# Designing a minibinder against a DUF1972 domain-containing protein

A tryptophan, the only one in the target sequence, sits on a β-strand that offers its backbone for pairing. Beside it, helices and loops form a largely hydrophobic surface. This site belongs to a DUF1972 domain-containing protein from the Terrabacteria group, and the design facing it is an 85-residue minibinder.

Target sequence: MNLKKEVQHVYLVGAKSLGAYGGYETFVYKLTEYHQNKENIKYHVACKANGDGCMDESKFEGVTKINDHEFELHNAHCFKIDVPQIGSAQVIYYDVAALKACCEHIKKKHIPHPIVYIMACRIGPFAGYFYREIHKLGGTVYLNPDGECEIIWTTREKPDFMRVYAA

Starting binder: EETRLTVNYIGPNGKPYRFTFRITEKGVVVIVERITPEQAKEKVQDLSPEERAFAEMLADALLMVYEDLVEENGGELVLTAKFPQ

Modelled complex:
């Protein structure tokens, strides 16, 4: 009989790396450090494999390599996202690809009731898709309340407004 | 500076659409237009494999949410999103 096996899985999306000098990165570093000894919480942290602000594991002590794209730090599962050279589209690409990777991991590992915390709302008009996909997987999405991303849809005759939380 | 990605994509209801993504550091404009099957066979932009895969992923995600709205509005929709500063 497996007692006390329930672990809350929390996916953190929007930081470019752990522990760099940005606000989101510092938050993720501090949060995972603070909870590193908690056995009932498991963090999964997306980070960039390349490009501006990408993760550099060599700058941190206590890193355990899992493979070329995954490592542990602060007992958190960290996974790196390759970002292709697609110009300004890279701004959206990272967040979208990170969320897709979260959904794939949840599905593959049969994670019950995951929490997905989105720190930067650069997914724009694609937010509705991810809310639906994560809810279908039994999960809950939380958005960082530190700002707004306004989405407007129009036809040629009538604008309307949709608002999503932003970092 | 703006990145523009244009693809033709067949939606879940079997209908073809043209997507134009205009992406900057400040936001994105998406233009969705229903097109004819003949138009769907046209190459509208020479995209790298990475650009094409990304644009098609975005198109699929948008149609899962907005296809009915596009059709209710006569086969077109424009989405504009501003990123926070």
């Amino acid at each position: 009989m497996n007692l006390k096996k329930e672990v809350q899985h929390v996916y953190l999306v929007g930081a470019k790396s752990l522990g760099a000098y940005g606000g989101y990165e510092t938050f993720v570093y501090k949060l995972t450090e603070y909870h590193q000894n908690k056995e009932n919480i498991k963090y999964h942290v997306a980070c960039k494999a390349n490009g501006d602000g990408c993760m550099d594991e060599s700058k941190f002590e206590g890193v355990t390599k899992i493979n070329d794209h995954e490592f542990e730090l602060h007992n958190a599962h960290c996974f790196k996202i390759d970002v292709p050279q697609i110009g300004s589209a890279q701004v959206i690409y990272y967040d979208v690809a990170a969320l897709k990777a979260c959904c794939e991991h949840i599905k593959k590992k049969h994670i019950p009731h995951p929490i997905v915390y989105i720190m930067a709302c650069r997914i724009g008009p694609f937010a509705g898709y991810f809310y639906r996909e994560i809810h279908k997987l039994g999960g809950t999405v939380y958005l960082n309340p530190d700002g707004e991303c306004e989405i407007i849809w129009t036809t040629r005759e009538k604008p309307d407004f949709m608002r999503v939380y932003a970092a | 500076e703006e990145t523009r990605l244009t693809v033709n994509y067949i939606g879940p209801n079997g209908k073809p659409y043209r997507f134009t993504f205009r992406i900057t550091e400040k936001g994105v404009v998406v233009i969705v237009e229903r097109i004819t099957p003949e138009q769907a066979k046209e190459k509208v932009q020479d995209l790298s494999p990475e650009e094409r895969a990304f644009a098609e992923m975005l198109a699929d995600a948008l149609l899962m949410v907005y296809e009915d709205l596009v059709e209710e509005n006569g086969g077109e929709l424009v989405l504009t999103a501003k990123f926070p500063q």

All structures and binding outcomes here are computed, and none has been tested by experiment.

In the starting model, binder strand 4 pairs with target E150, I152 and T154 and lays leucines against the tryptophan, W153. Binder helix 2 crosses the surface formed by target I86, I92, V96, F126 and Y129, while the binder's N-terminus meets target S88. Each variant is made from the baseline, meaning the best design so far, and a mutation is carried forward only if it improves on that baseline.

## 1. L77G

Replacing L77 with glycine in binder strand 4 is disfavored by the calculation. The leucine rests against target W153, whereas glycine only grazes W153 and T154. Packing also shifts elsewhere: binder F54 loses target I92, for example, while binder L58 gains it. The likely costs are less cover for the tryptophan and a more flexible backbone in a pairing strand. L77 stays.

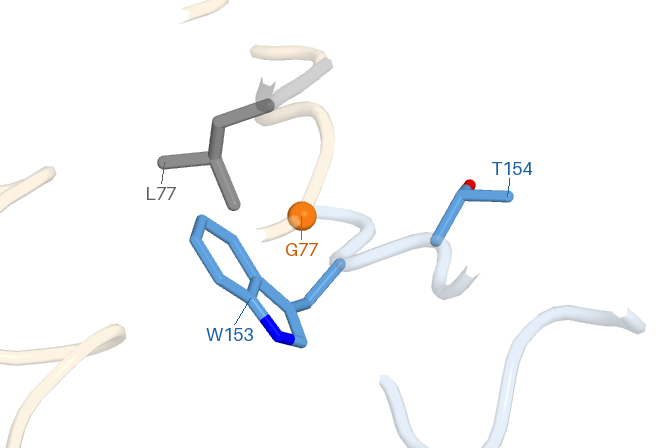
L77G beside target W153 and T154, with the old side chain in gray, the new residue in orange and target residues in blue. These views use one predicted model apiece and draw its polar contacts as dashes; only those that persist from model to model count as bonds in the text.

## 2. T80I

T80I, further along strand 4, leaves predicted binding about the same. The backbone hydrogen bond to target I152 persists, and the isoleucine adds side-chain packing on that residue. Meanwhile, target R156 trades its salt bridge with binder E76 for one with binder E33. Threonine and isoleucine are both β-branched and probably suit the strand equally well. The mutation is not kept.

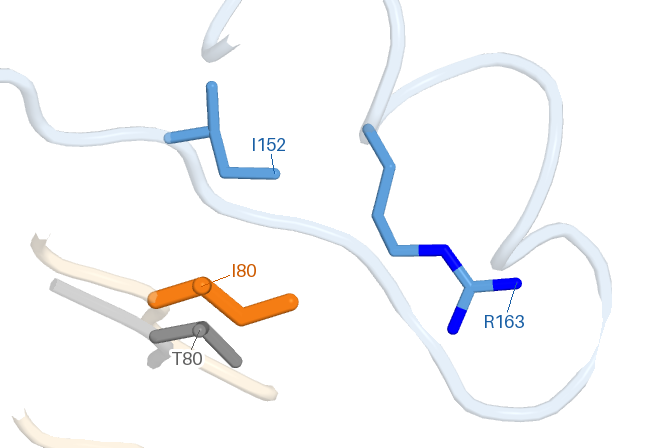
T80I with target I152 and R163.

## 3. E50P

With E50P in helix 2, the design comes out level in the prediction. Glutamate contacts target P84, and proline reaches both target P84 and I86. Proline is often tolerated at the start of a helix, which may explain why it does no harm, but its extra contact brings no clear benefit. The baseline retains E50.

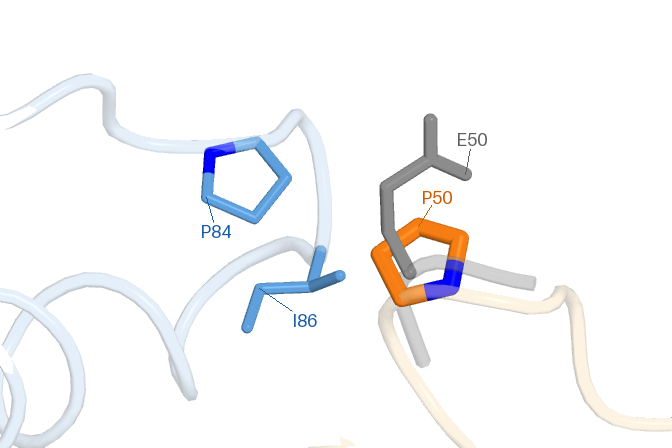
E50P next to target P84 and I86.

## 4. E76Q

The calculation is indifferent to E76Q in strand 4. Glutamine still lies against target R156 but, being neutral, gives up the salt bridge. Binder V65 also loses touch with target G128. The charge pair appears to contribute little, as is common where water competes for surface charges. The baseline is unchanged.

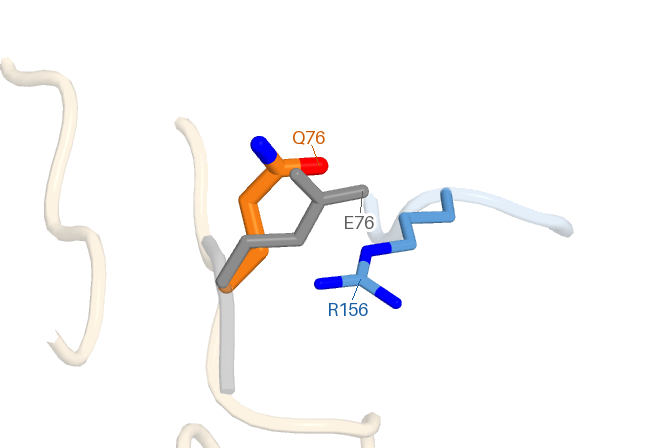
E76Q facing target R156.

## 5. K82H

K82H, near the end of strand 4, is expected to have little effect on affinity. Lysine and histidine make the same backbone hydrogen bond with target E150. Because this link runs through the main chain, it plausibly depends little on the side chain. K82 remains.

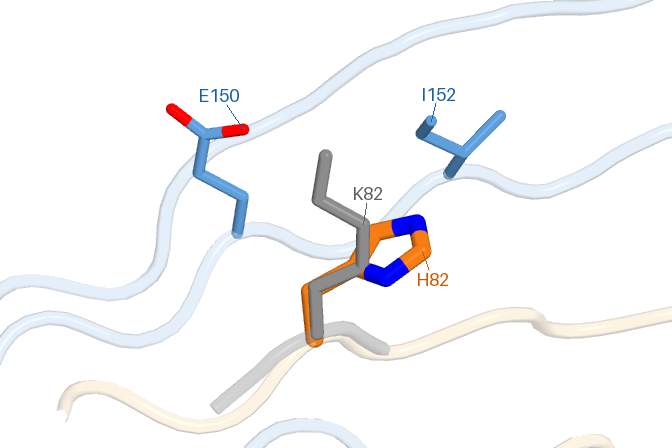
K82H alongside target E150 and I152.

## 6. E1D

Shortening the binder's first residue with E1D makes it neither more nor less likely to bind, by the model. This loop position hydrogen-bonds to target S88 through its own backbone, and aspartate does so just as glutamate does. Side-chain length seems unimportant between these two acids, and the mutation is set aside.

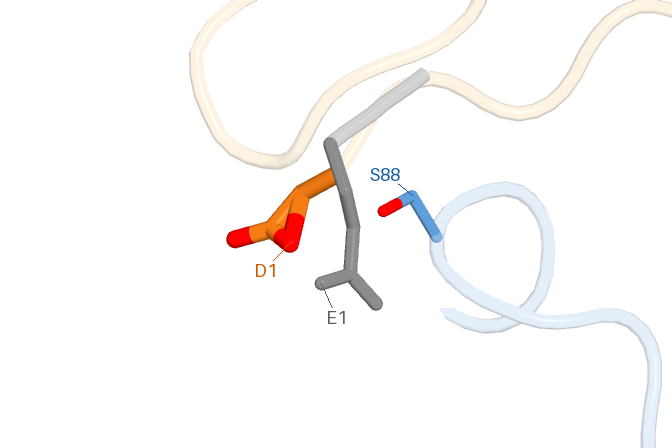
E1D near target S88.

## 7. K82R

K82R returns to strand 4 and is predicted to bind about as tightly as the baseline. Arginine preserves the positive charge and the backbone pairing with target E150, without forming a salt bridge to it. Together with the histidine variant, this suggests that position 82 serves mainly as backbone. Lysine is retained.

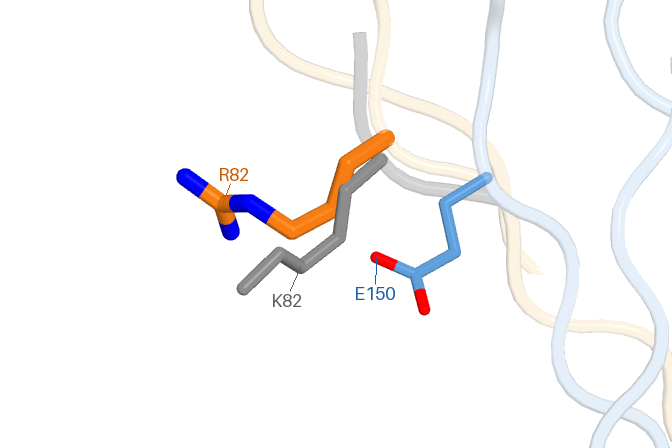
K82R opposite target E150.

## 8. E51L

The E51L variant, altered in helix 2, is predicted to bind more weakly. Both side chains contact target I86, so leucine acquires no new partner. Binder E50 loses target P84, while binder T3 and I23 gain hydrogen bonds to target S88. These mixed changes do not clearly explain the result. One possibility is that the position is partly exposed and better suited to a side chain with a polar tip. The mutation is dropped.

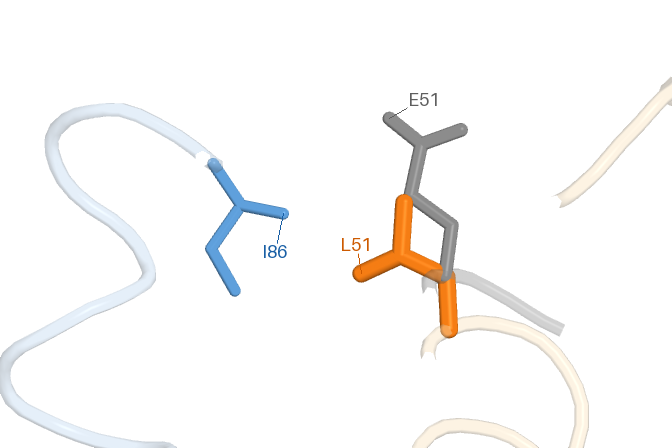
E51L beside target I86.

## 9. A61M

A61M, in the middle of helix 2, is predicted to bind more tightly. Alanine reaches only target Y129, but methionine extends among target V96, F126, Y129 and F130. Its long, flexible, nonpolar side chain probably fills space that alanine leaves empty, and sulfur tends to sit well against aromatic rings. That gain apparently outweighs the lost contacts of binder M57 with target V96 and binder V65 with target G128. This variant becomes the baseline.

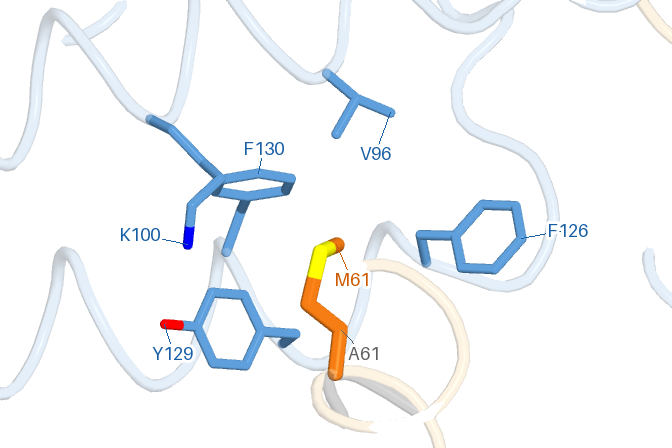
A61M among target V96, K100, F126, Y129 and F130.

## 10. T24S

Adding T24S in strand 2 brings the design out ahead in the prediction. Threonine and serine both merely brush target S88 and V91, so direct contacts do not account for the gain. Elsewhere, binder T3 acquires a hydrogen bond to the backbone of target A89, while binder L58 loses target V96 and binder P84 loses target G147. Removing a methyl group may let the nearby N-terminal strand settle differently, though this is uncertain. The baseline now carries A61M and T24S.

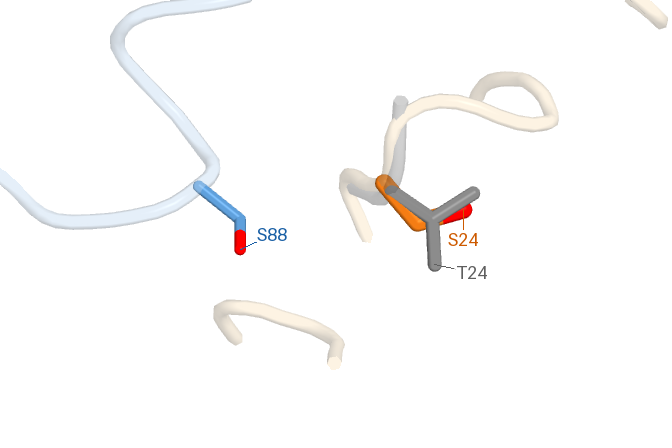
T24S near target S88.

## 11. T80I

On the updated baseline, T80I is again neither favored nor disfavored by the calculation. Strand 4 keeps its backbone bond to target I152, this time without added packing from the isoleucine. Binder V78 picks up target T154 and binder P84 picks up target C149, to no evident effect. A neutral result in both backgrounds suggests that pairing is this position's main job. T80 stays.

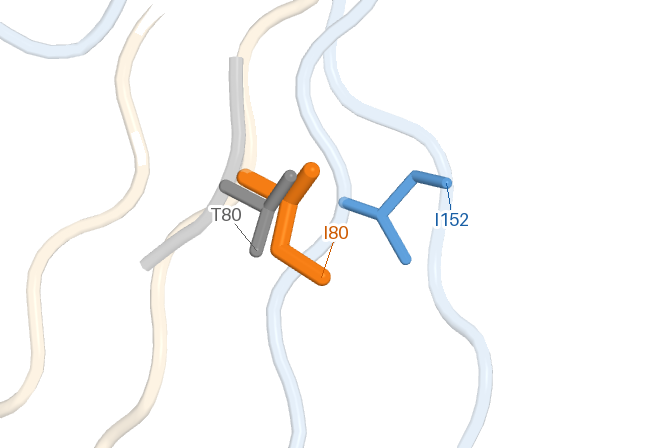
T80I opposite target I152.

## 12. L5Y

Predicted affinity hardly moves with L5Y in strand 1. Leucine only skims target A89, whereas the larger tyrosine settles against it, and binder F83 gains a contact with target G124. Alanine offers a ring little surface to bury, which may be why the added bulk earns nothing. The mutation is not carried forward.

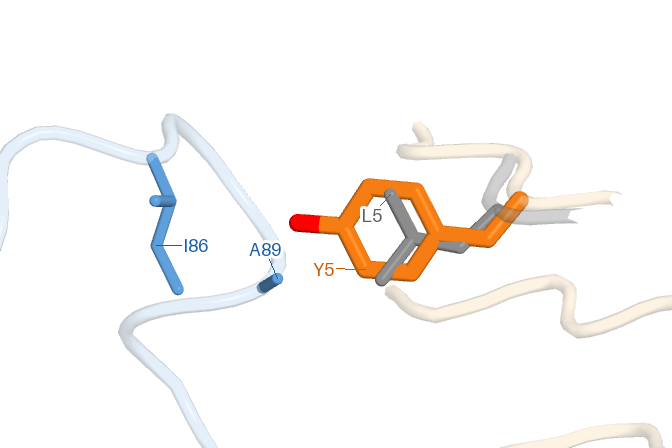
L5Y with target I86 and A89.

## 13. V78E

V78E puts a charge into strand 4 and ties with the baseline in the prediction. Glutamate maintains valine's backbone hydrogen bond with target T154, and binder P84 gains a contact with target C149. The side chain probably has enough access to water to tolerate a charge, leaving the pairing intact. Valine remains in place.

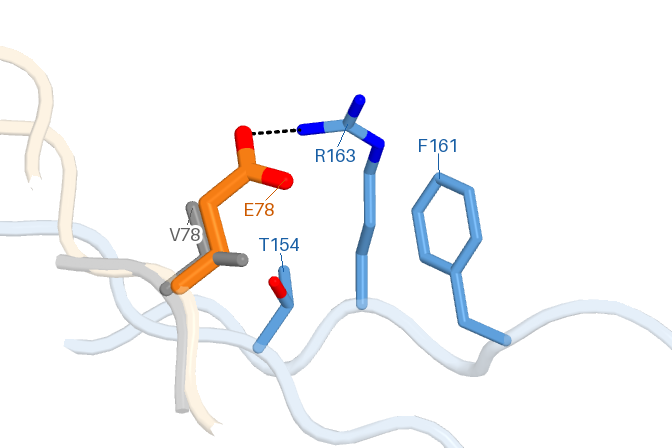
V78E with target T154, F161 and R163.

## 14. E51Q

By the model, E51Q in helix 2 leaves the design about as likely to bind as before. Glutamine lies against target I86, as glutamate does. Set beside the disfavored leucine, this suggests that polarity or side-chain shape matters more here than negative charge, although the two variants come from different baselines. E51 is kept.

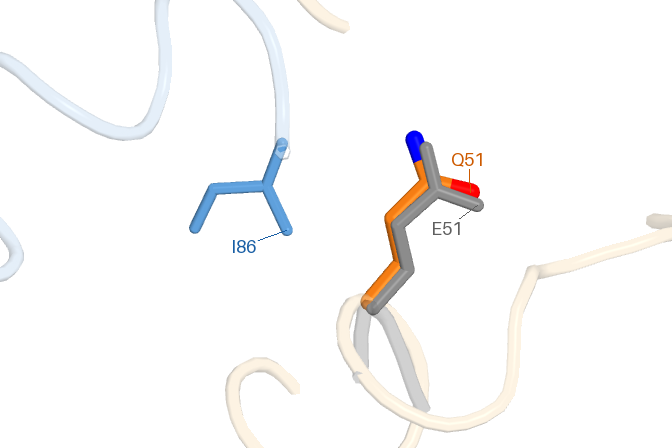
E51Q beside target I86.

## 15. E25K

Reversing a loop charge with E25K is expected neither to enhance nor to reduce affinity. Binder E25 rests against target V91, while lysine makes only glancing contact with target V91 and R122. Neither the looser packing nor the positive charge near an arginine carries a clear cost, perhaps because lysine can turn toward solvent. The baseline stands.

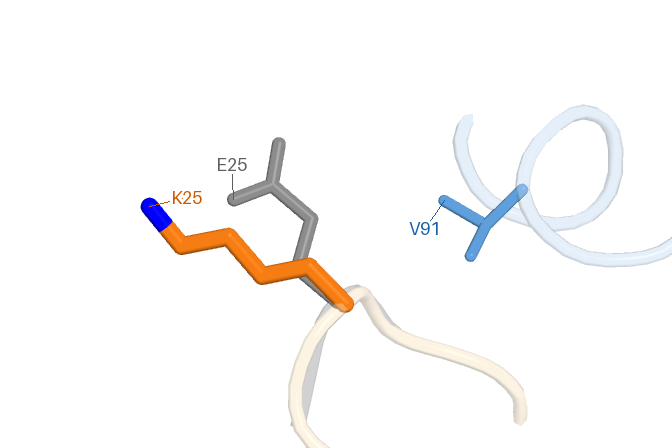
E25K near target V91.

## The final design

The best design overall combines A61M and T24S. It comes out far ahead of the starting binder in the prediction, and its interface is modelled with confidence.

Final binder: EETRLTVNYIGPNGKPYRFTFRISEKGVVVIVERITPEQAKEKVQDLSPEERAFAEMLADMLLMVYEDLVEENGGELVLTAKFPQ

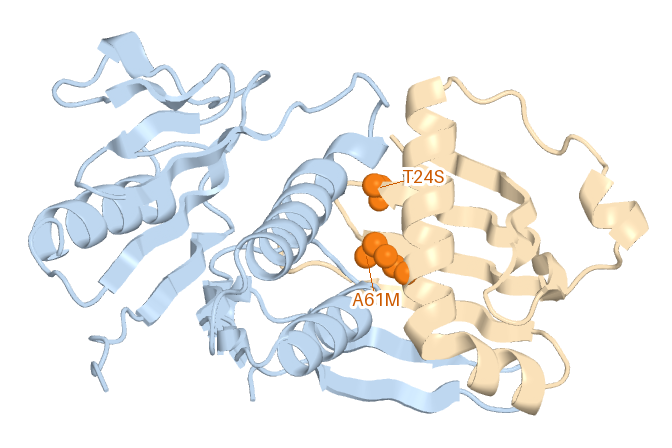
The whole final complex, with the target in pale blue, the binder in pale orange and the side chains changed by T24S and A61M as orange spheres.

## What this target wants from a binder

The predictions favor a binder that combines hydrophobic packing with strand pairing. On helix 2, position 61 does better with methionine than alanine, reaching into the pocket of target V96, F126, Y129 and F130. Around it, binder F54 covers target I86, I92 and Y93, binder F21, L58 and L62 meet target F126, and binder F83 lies against target V91, I92 and R122. These nonpolar neighbors are never mutated, so their importance is inferred from the modelled structure alone.

Along strand 4, binder L77 and L79 cover target W153, helped by L69 from the helix. Binder positions 78 and 80, and 82 in the starting design, pair through the backbone and accept the substitutions tried. Away from that strand, the calculation prefers serine to threonine at binder position 24, probably for an indirect reason, and accepts glutamate or glutamine at 51.

The changes to avoid, by the model, are glycine at 77 and leucine at 51. Altering charge at binder positions 25, 76 or 78, or adding contact at 5 or 50, makes little predicted difference. Among these variants, extra hydrophobic bulk is favored only where it reaches into the target's aromatic pocket.